# Mutations at the interface of a minibinder and a HAD family phosphatase

The binder covers a patch of a HAD family phosphatase from Lentisphaerota that comprises two short helices, the loop between them, and several neighboring side chains. The surface mixes aromatic and aliphatic groups with charged ones. The binder is a helical miniprotein of 67 residues.

Target sequence: MKQERKIIALDIGNVCVSIHPERVIARMNLFPTPEILAVSARLECGLISEREWLDFFHEKTGHRLNDDEMIDAWNLIIGDTLSGMPEAVRGALKQGYSFVYLSDVSRFHLTECRRKCEFFHLAVDGVYSFDVGAQKPSEKMFREFERRHGTPCIYFDDRADNIEAARKFGWNAVQFKSSADFILPE

Starting binder sequence: MTAEEFYEANKKKLSKKQQKEVEKIMKNNPDPEEVVRKLIKLFRSDPGFGEFGKEFLKIVDMLEKLQ

A model of the two together, with the target as the first chain:
């Protein structure tokens, strides 16, 4: 019988930190169309540069913000550490688990998550869409995680479509609503 | 476009009563962040806003997914 590593796969948004789209919409004075959001999805997949993203968003916001203000506005979506998660993660570490992020994210947002998430640095790695070249629920994200870390013993994500895809991929995946859902299999 | 421009372009999908409800939120909240927050809450709690609410929330969901 093969023993699995005690690796937890952990989404970042709405698992580790709260997510606040109203803040971005208000600060940019922009209710983005699906076309505009597709540009951000390309950034998250590493298909365009940060400069290209900034130039596009400057045009869509009427050049009302400089680069730093635009990045700050975009990063406002990242909130504070979710209640109970620092304790839950530290408890998992004491039980011999390690965890790895599995996240759709741009480098802008990842930098902000490092700043806002109290326990960000305790993960041993992160598998990020901008490195993989694909987003969840694409199998590419799950395969890259497995290539680096093996099958996680459990995966937490707040989005039902990601959980469904991970389960089809063969993972023990749990839809996350709060730290009360952070129950480890042993 | 702005959230106000989205509303003006799509308000015919709402009844007059529903239009007044949305416009009251926009009028009574000078902070645009609070307007957007209250609209999200309204459309999530009341599926009676139909296609308008669904389209609004689809954009919000897409933005949240970029996380």
């Amino acid at each position: 019988m093969k023993q699995e590593r005690k690796i937890i796969a952990l989404d970042i948004g709405n698992v580790c930190v709260s997510i606040h789209p109203e803040r971005v919409i208000a600060r940019m004075n922009l209710f983005p169309t699906p076309e505009i959001l597709a540009v951000s999805a390309r950034l998250e997949c590493g298909l365009i540069s940060e400069r290209e993203w900034l130039d596009f968003f400057h045009e869509k916001t009427g050049h009302r913000l400089n680069d730093d203000e635009m990045i700050d506005a975009w990063n406002l979506i990242i909130g504070d550490t979710l209640s109970g998660m620092p304790e839950a993660v530290r408890g998992a570490l004491k039980q011999g688990y390690s965890f790895v992020y599995l996240s759709d994210v741009s480098r802008f947002h990842l930098t902000e998550c490092r700043r806002k998430c109290e326990f960000f640095h305790l993960a041993v790695d992160g598998v990020y869409s901008f490195d993989v070249g694909a987003q969840k629920p694409s199998e590419k994200m799950f395969r890259e995680f497995e290539r680096r870390h093996g099958t996680p013993c459990i995966y937490f994500d707040d989005r039902a479509d990601n959980i469904e895809a991970a389960r089809k991929f063969g993972w023990n995946a749990v839809q996350f609503k709060s730290s009360a859902d952070f129950i480890l299999p042993e | 476009m702005t959230a106000e421009e989205f509303y003006e372009a799509n308000k015919k999908k709402l009844s007059k009563k529903q239009q007044k409800e949305v416009e009251k939120i926009m009028k009574n909240n000078p902070d645009p962040e609070e307007v957007v927050r209250k609209l999200i809450k309204l459309f999530r709690s009341d599926p009676g806003f139909g296609e308008f609410g669904k389209e609004f929330l689809k954009i919000v969901d897409m933005l949240e997914k970029l996380q």

All structures and binding outcomes here come from computation, not experiment. Each design adds one mutation to the baseline, the best binder so far, and is compared with it. A mutation is carried forward only if it improves on that baseline.

## F6Y

F6Y leaves the binder with weaker predicted binding. Binder Phe6, in the first helix, rests against Phe31 in the target's loop. Tyrosine keeps that contact, but its added hydroxyl may be poorly suited to a nonpolar site. At the far end of the interface, binder Leu66 also loses contact with target Leu37.

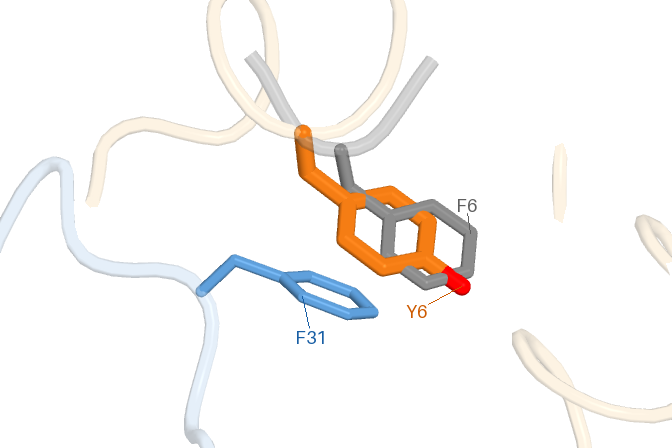
F6Y beside target Phe31, with the old side chain in gray, the new one in orange and target residues in blue. Dashes in these pictures mark polar contacts in a single prediction; some don't hold up in repeat predictions, and the text doesn't count them.

## F6M

For F6M, the model indicates severely impaired binding. Methionine still touches target Phe31, so the contacts alone do not explain the drop. A flexible chain probably fits that ring less well than the rigid, flat face of phenylalanine.

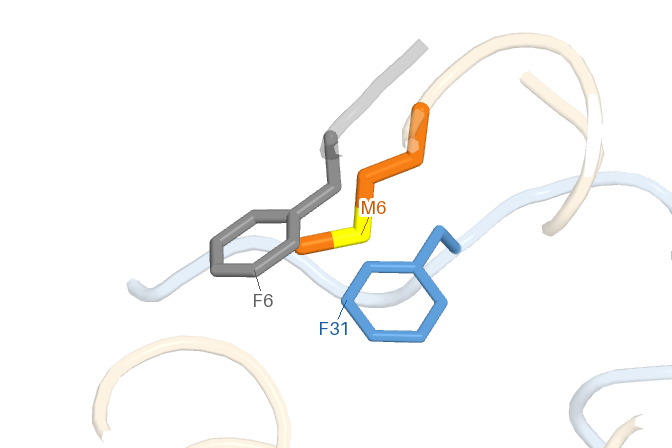
F6M next to target Phe31.

## L66E

Evaluating L66E suggests poorer binding to the target. Binder Leu66, at the end of the fourth helix, lies against target Leu37, Ser40, Ala41, Glu44 and Trp74. Glutamate retains only Ser40 and Glu44, and places its negative charge near that of Glu44. Repulsion and lost hydrophobic contact likely outweigh the new backbone hydrogen bonds at the binder's termini.

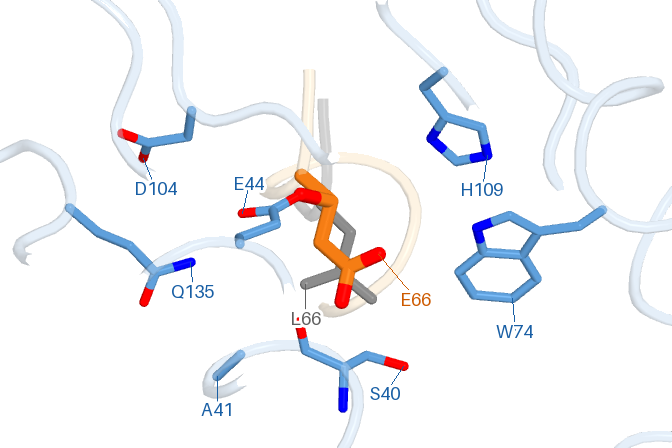
L66E with nearby target residues, including Ser40, Ala41, Glu44 and Trp74.

## E33Y

As for E33Y, the binder is predicted to bind worse. Binder Glu33, in the third helix, forms a salt bridge with target Arg23 while sitting close to the like-charged Glu22. Tyrosine touches both and removes the repulsion, but gives up the salt bridge. The bridge from binder Arg37 to target Glu22 also disappears, suggesting that charge pairing here is worth more than an aromatic contact.

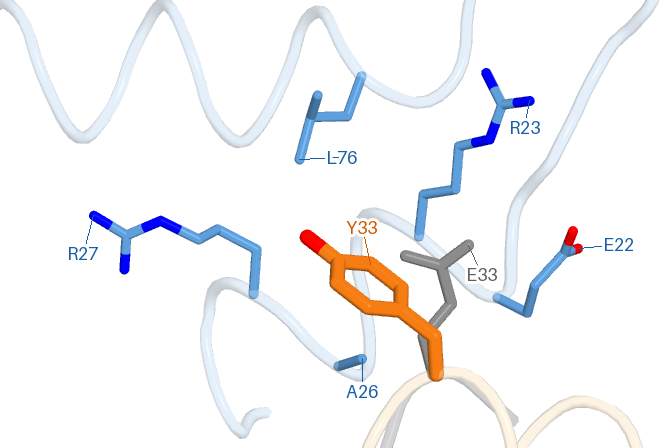
E33Y near target Glu22, Arg23 and Ala26.

## F56D

Variant F56D shows a large loss in predicted affinity. Binder Phe56, in the fourth helix, is another aromatic partner of target Phe31. With aspartate, the binder cannot be placed reliably on the target, so its new contacts are unknown. A charge in this hydrophobic cluster plausibly disrupts the interface, the binder's own packing, or both.

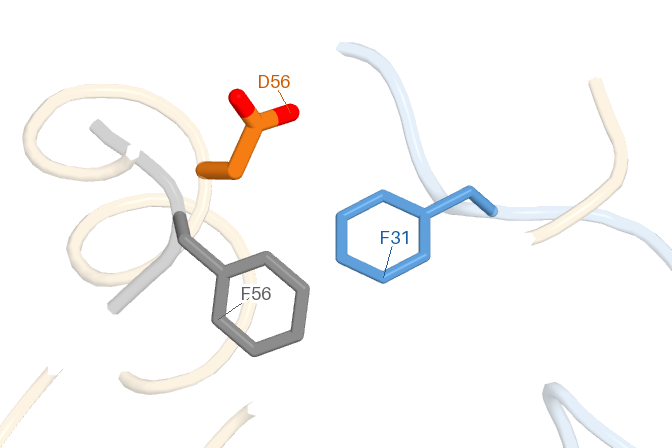
F56D shown with target Phe31.

## I59V

I59V makes for a weaker binder in the model. Binder Ile59, in the fourth helix, spans target Phe31, Pro32, Thr33 and Pro34. Valine, one carbon smaller, reaches only Phe31 and Pro32. It offers less surface and no new chemistry in exchange, which may account for the decline.

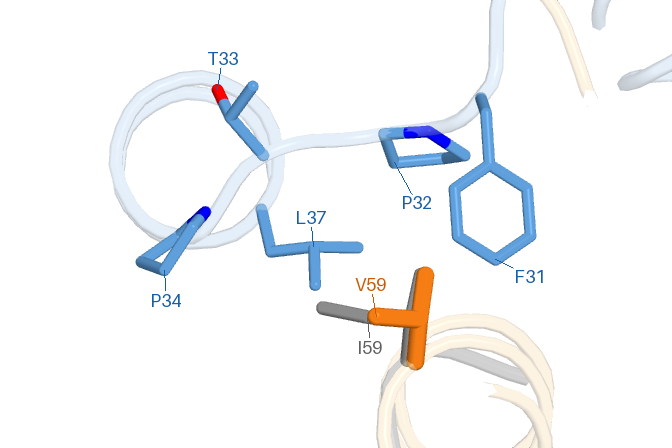
I59V along target Phe31 to Pro34, with Leu37.

## D61L

The computed result for D61L is impaired binding. Binder Asp61 forms a salt bridge from the fourth helix to target Arg159, whereas leucine finds no stable partner. The bridge between binder Arg37 and target Glu22 is lost as well, as is the contact of binder Leu66 with target Leu37. The decline therefore cannot be assigned to one interaction.

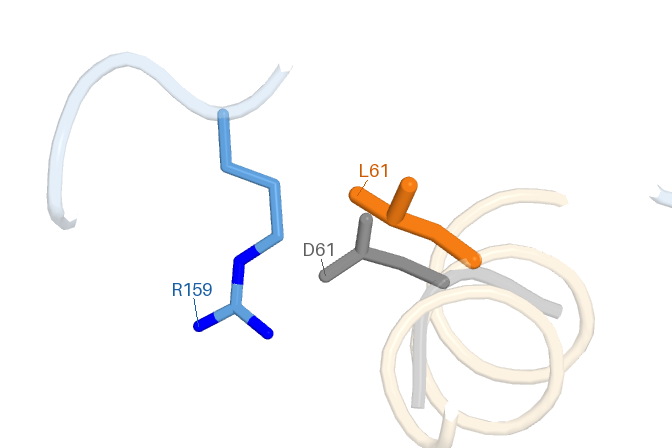
D61L opposite target Arg159.

## I59N

Evaluating I59N suggests better binding to the target. Like valine, asparagine keeps target Phe31 and Pro32 and releases Thr33 and Pro34, so its own contacts do not explain the difference. Elsewhere, binder Met1 reaches target Thr33, binder Leu63 reaches target Pro32, and binder Glu64 hydrogen-bonds to target Asn14. Binder Lys65 no longer sits charge to charge with target Arg159, although binder Asp61 loses its salt bridge there.

A small shift in how the binder sits may be responsible, but the new Leu63 and Glu64 contacts also appear with D61L and are not sufficient alone. I59N enters the baseline.

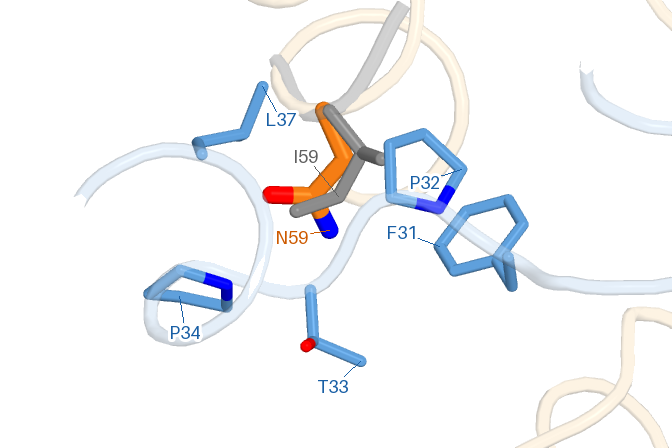
I59N with target Phe31, Pro32, Thr33, Pro34 and Leu37.

## E64A

As for E64A, predicted binding stays about the same. Binder Glu64, late in the fourth helix, hydrogen-bonds to target Asn14 and touches Ile19 and Pro21. Alanine keeps only Pro21. Binder Gln67 also loses its hydrogen bonds, while binder Leu66 regains target Leu37 and Ser40. Either these changes offset each other or the polar contacts contribute little. The baseline retains Glu64.

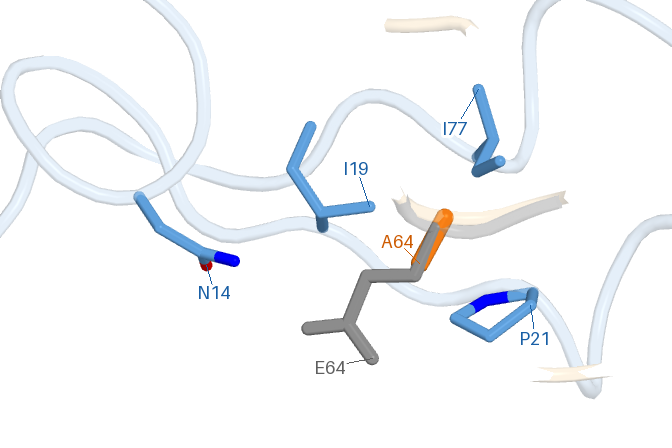
E64A among target Asn14, Ile19, Pro21 and Ile77.

## A3N

Variant A3N shows a gain in predicted affinity. Binder Ala3, at the start of the first helix, only grazes target Asn29 and Phe31. Asparagine hydrogen-bonds to the backbone of target Ile25 and Phe31, and both contacts and hydrogen-bonds with Asn29. Its amide can donate and accept hydrogen bonds, which likely suits the exposed backbone where the target's helix turns into a loop. Binder Val36 also gains target Ala26. A3N joins I59N in the baseline.

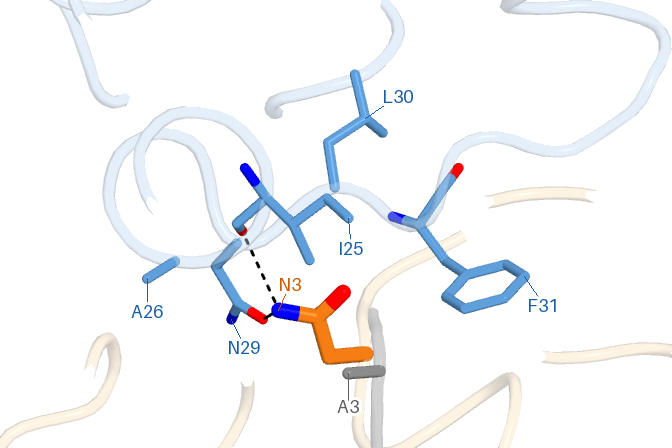
A3N beside target Ile25, Ala26, Asn29, Leu30 and Phe31.

## M62V

M62V leaves an equally good binder by prediction. In the baseline, Met62 of the binder's fourth helix touches only target Leu37, and valine does the same. A smaller hydrophobic side chain appears adequate here. With no gain, Met62 stays.

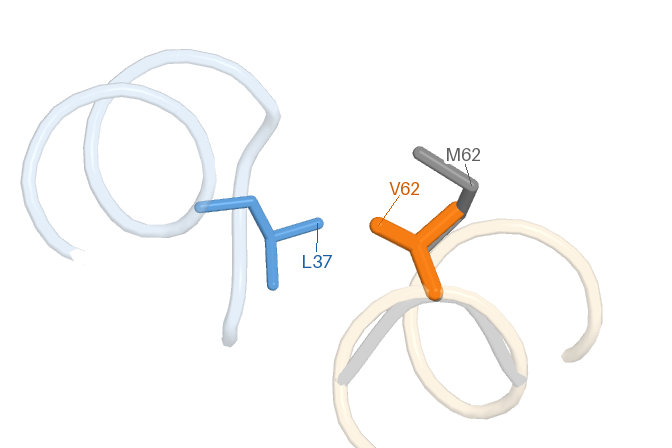
M62V next to target Leu37.

## K65G

For K65G, the model indicates essentially unaltered binding. Binder Lys65, near the end of the fourth helix, lies against target Arg159, a contact that glycine all but removes. Binder Asp61 recovers its salt bridge to Arg159, which may compensate, or this edge of the interface may simply matter little. The mutation is not kept.

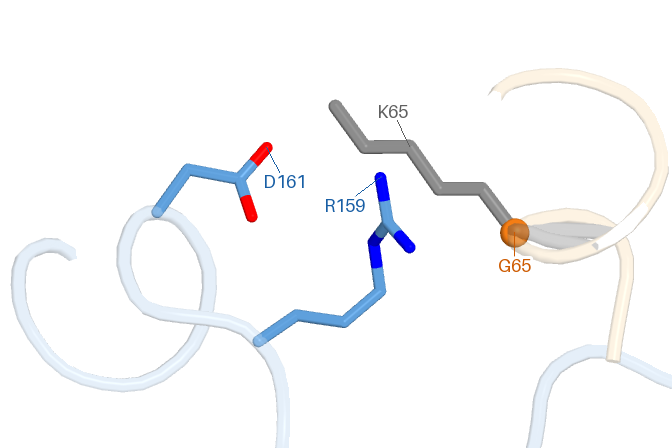
K65G near target Arg159 and Asp161.

## Q67M

Evaluating Q67M suggests little change in binding. The binder's terminal Gln67 hydrogen-bonds to target Glu44 and His109 and touches Ile19, Ile77, Ile78 and His109. Methionine drops the hydrogen bonds and Ile77 but adds target Gly13 and Val105, while binder Leu66 regains target Ser40 and Trp74. Nonpolar packing seems to substitute evenly for the polar bonds in this mixed pocket. Gln67 remains in the baseline.

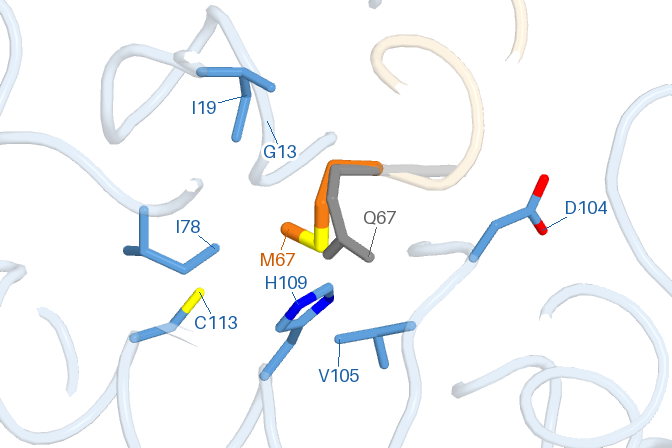
Q67M among target residues including Gly13, Ile19, Ile78, Val105 and His109.

## V36N

As for V36N, the binder is predicted to bind far worse. Binder Val36, in the third helix, sits against target Glu22, Ile25 and Ala26. Asparagine adds a hydrogen bond to the Glu22 backbone but loses Ala26. Binder Asn3 also stops packing against target Asn29, and binder Val60 loses target Ile25. The added bond probably cannot repay the cost of burying an amide against a largely nonpolar helix face.

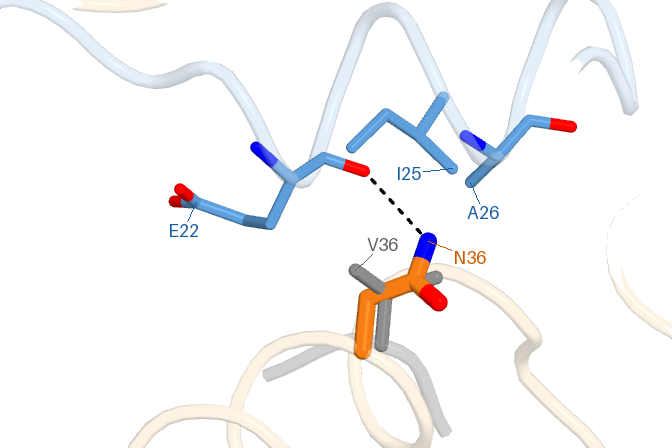
V36N against target Glu22, Ile25 and Ala26.

## F6N

Variant F6N shows a large loss in predicted affinity. Asparagine makes no lasting target contact, so the packing of binder Phe6 against target Phe31 is gone. The binder's N-terminus also rearranges: Met1 and Thr2 lose their hold on the target loop, while Asn3 picks up target Leu30, Phe31 and Lys60. Together with F6Y and F6M, this suggests that the site favors a side chain that is both aromatic and nonpolar.

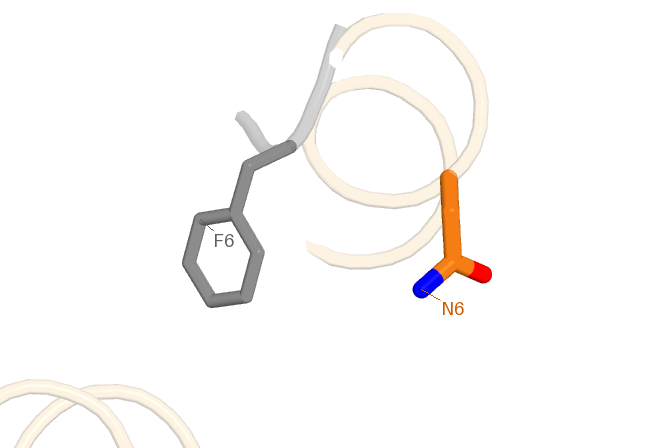
F6N with the previous binder overlaid on the new pose, where no target residue is close enough to be drawn.

## N3D

N3D leaves the binder with weaker predicted binding. Aspartate is nearly the same shape as binder Asn3, yet it loses the hydrogen bonds to target Ile25, Asn29 and Phe31 and only brushes Ile25 and Phe31. A carboxylate cannot donate hydrogen bonds to backbone carbonyls, which supports the inference that the amide's donor group matters here. The baseline keeps Asn3.

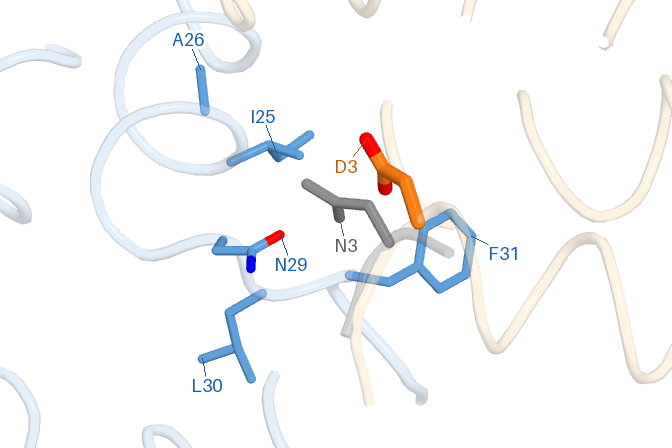
N3D with target Ile25, Ala26, Asn29, Leu30 and Phe31.

## Final design

The best design carries I59N and A3N. Its predicted binding is far better than that of the starting binder, and its interface is modelled with confidence.

Final binder sequence: MTNEEFYEANKKKLSKKQQKEVEKIMKNNPDPEEVVRKLIKLFRSDPGFGEFGKEFLKNVDMLEKLQ

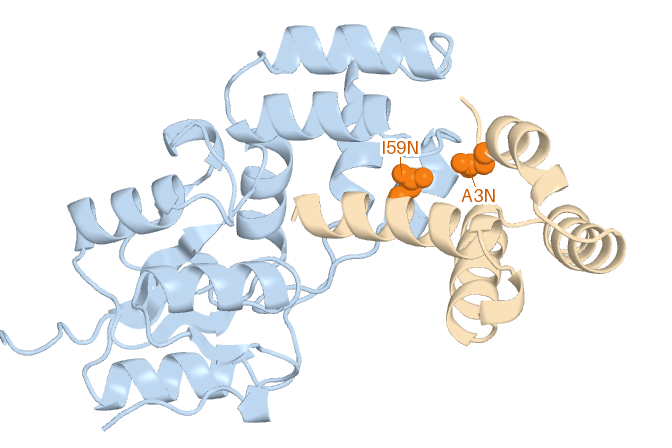
The whole final complex, with the target in pale blue, the binder in pale orange and the side chains that differ from the start as orange spheres.

## What this target wants from a binder

The predictions favor a hydrophobic center around target Phe31 and Ile25. Binder positions 6 and 56 do best with phenylalanine among the residues tried, and position 36 with nonpolar valine. Polar or charged replacements at these positions, along with methionine at 6, give the largest predicted losses. Binder Leu63 makes broad hydrophobic contact with the target, including Ile25, Leu37 and Trp74, but its importance is untested.

Polar groups are favored at specific sites. Position 3 benefits from an amide that can hydrogen-bond to the target's backbone and Asn29, a role that aspartate does not fill. Position 59 prefers asparagine to isoleucine or valine, for reasons the contacts leave unclear. Position 33 does better with glutamate, which pairs with target Arg23, than with tyrosine.

Near the binder's C-terminus, positions 62, 64, 65 and 67 each tolerate the substitution tried. The predictions argue against leucine in place of Asp61, and against a negative charge at position 66, where leucine suits the surface beside target Ala41 and Glu44.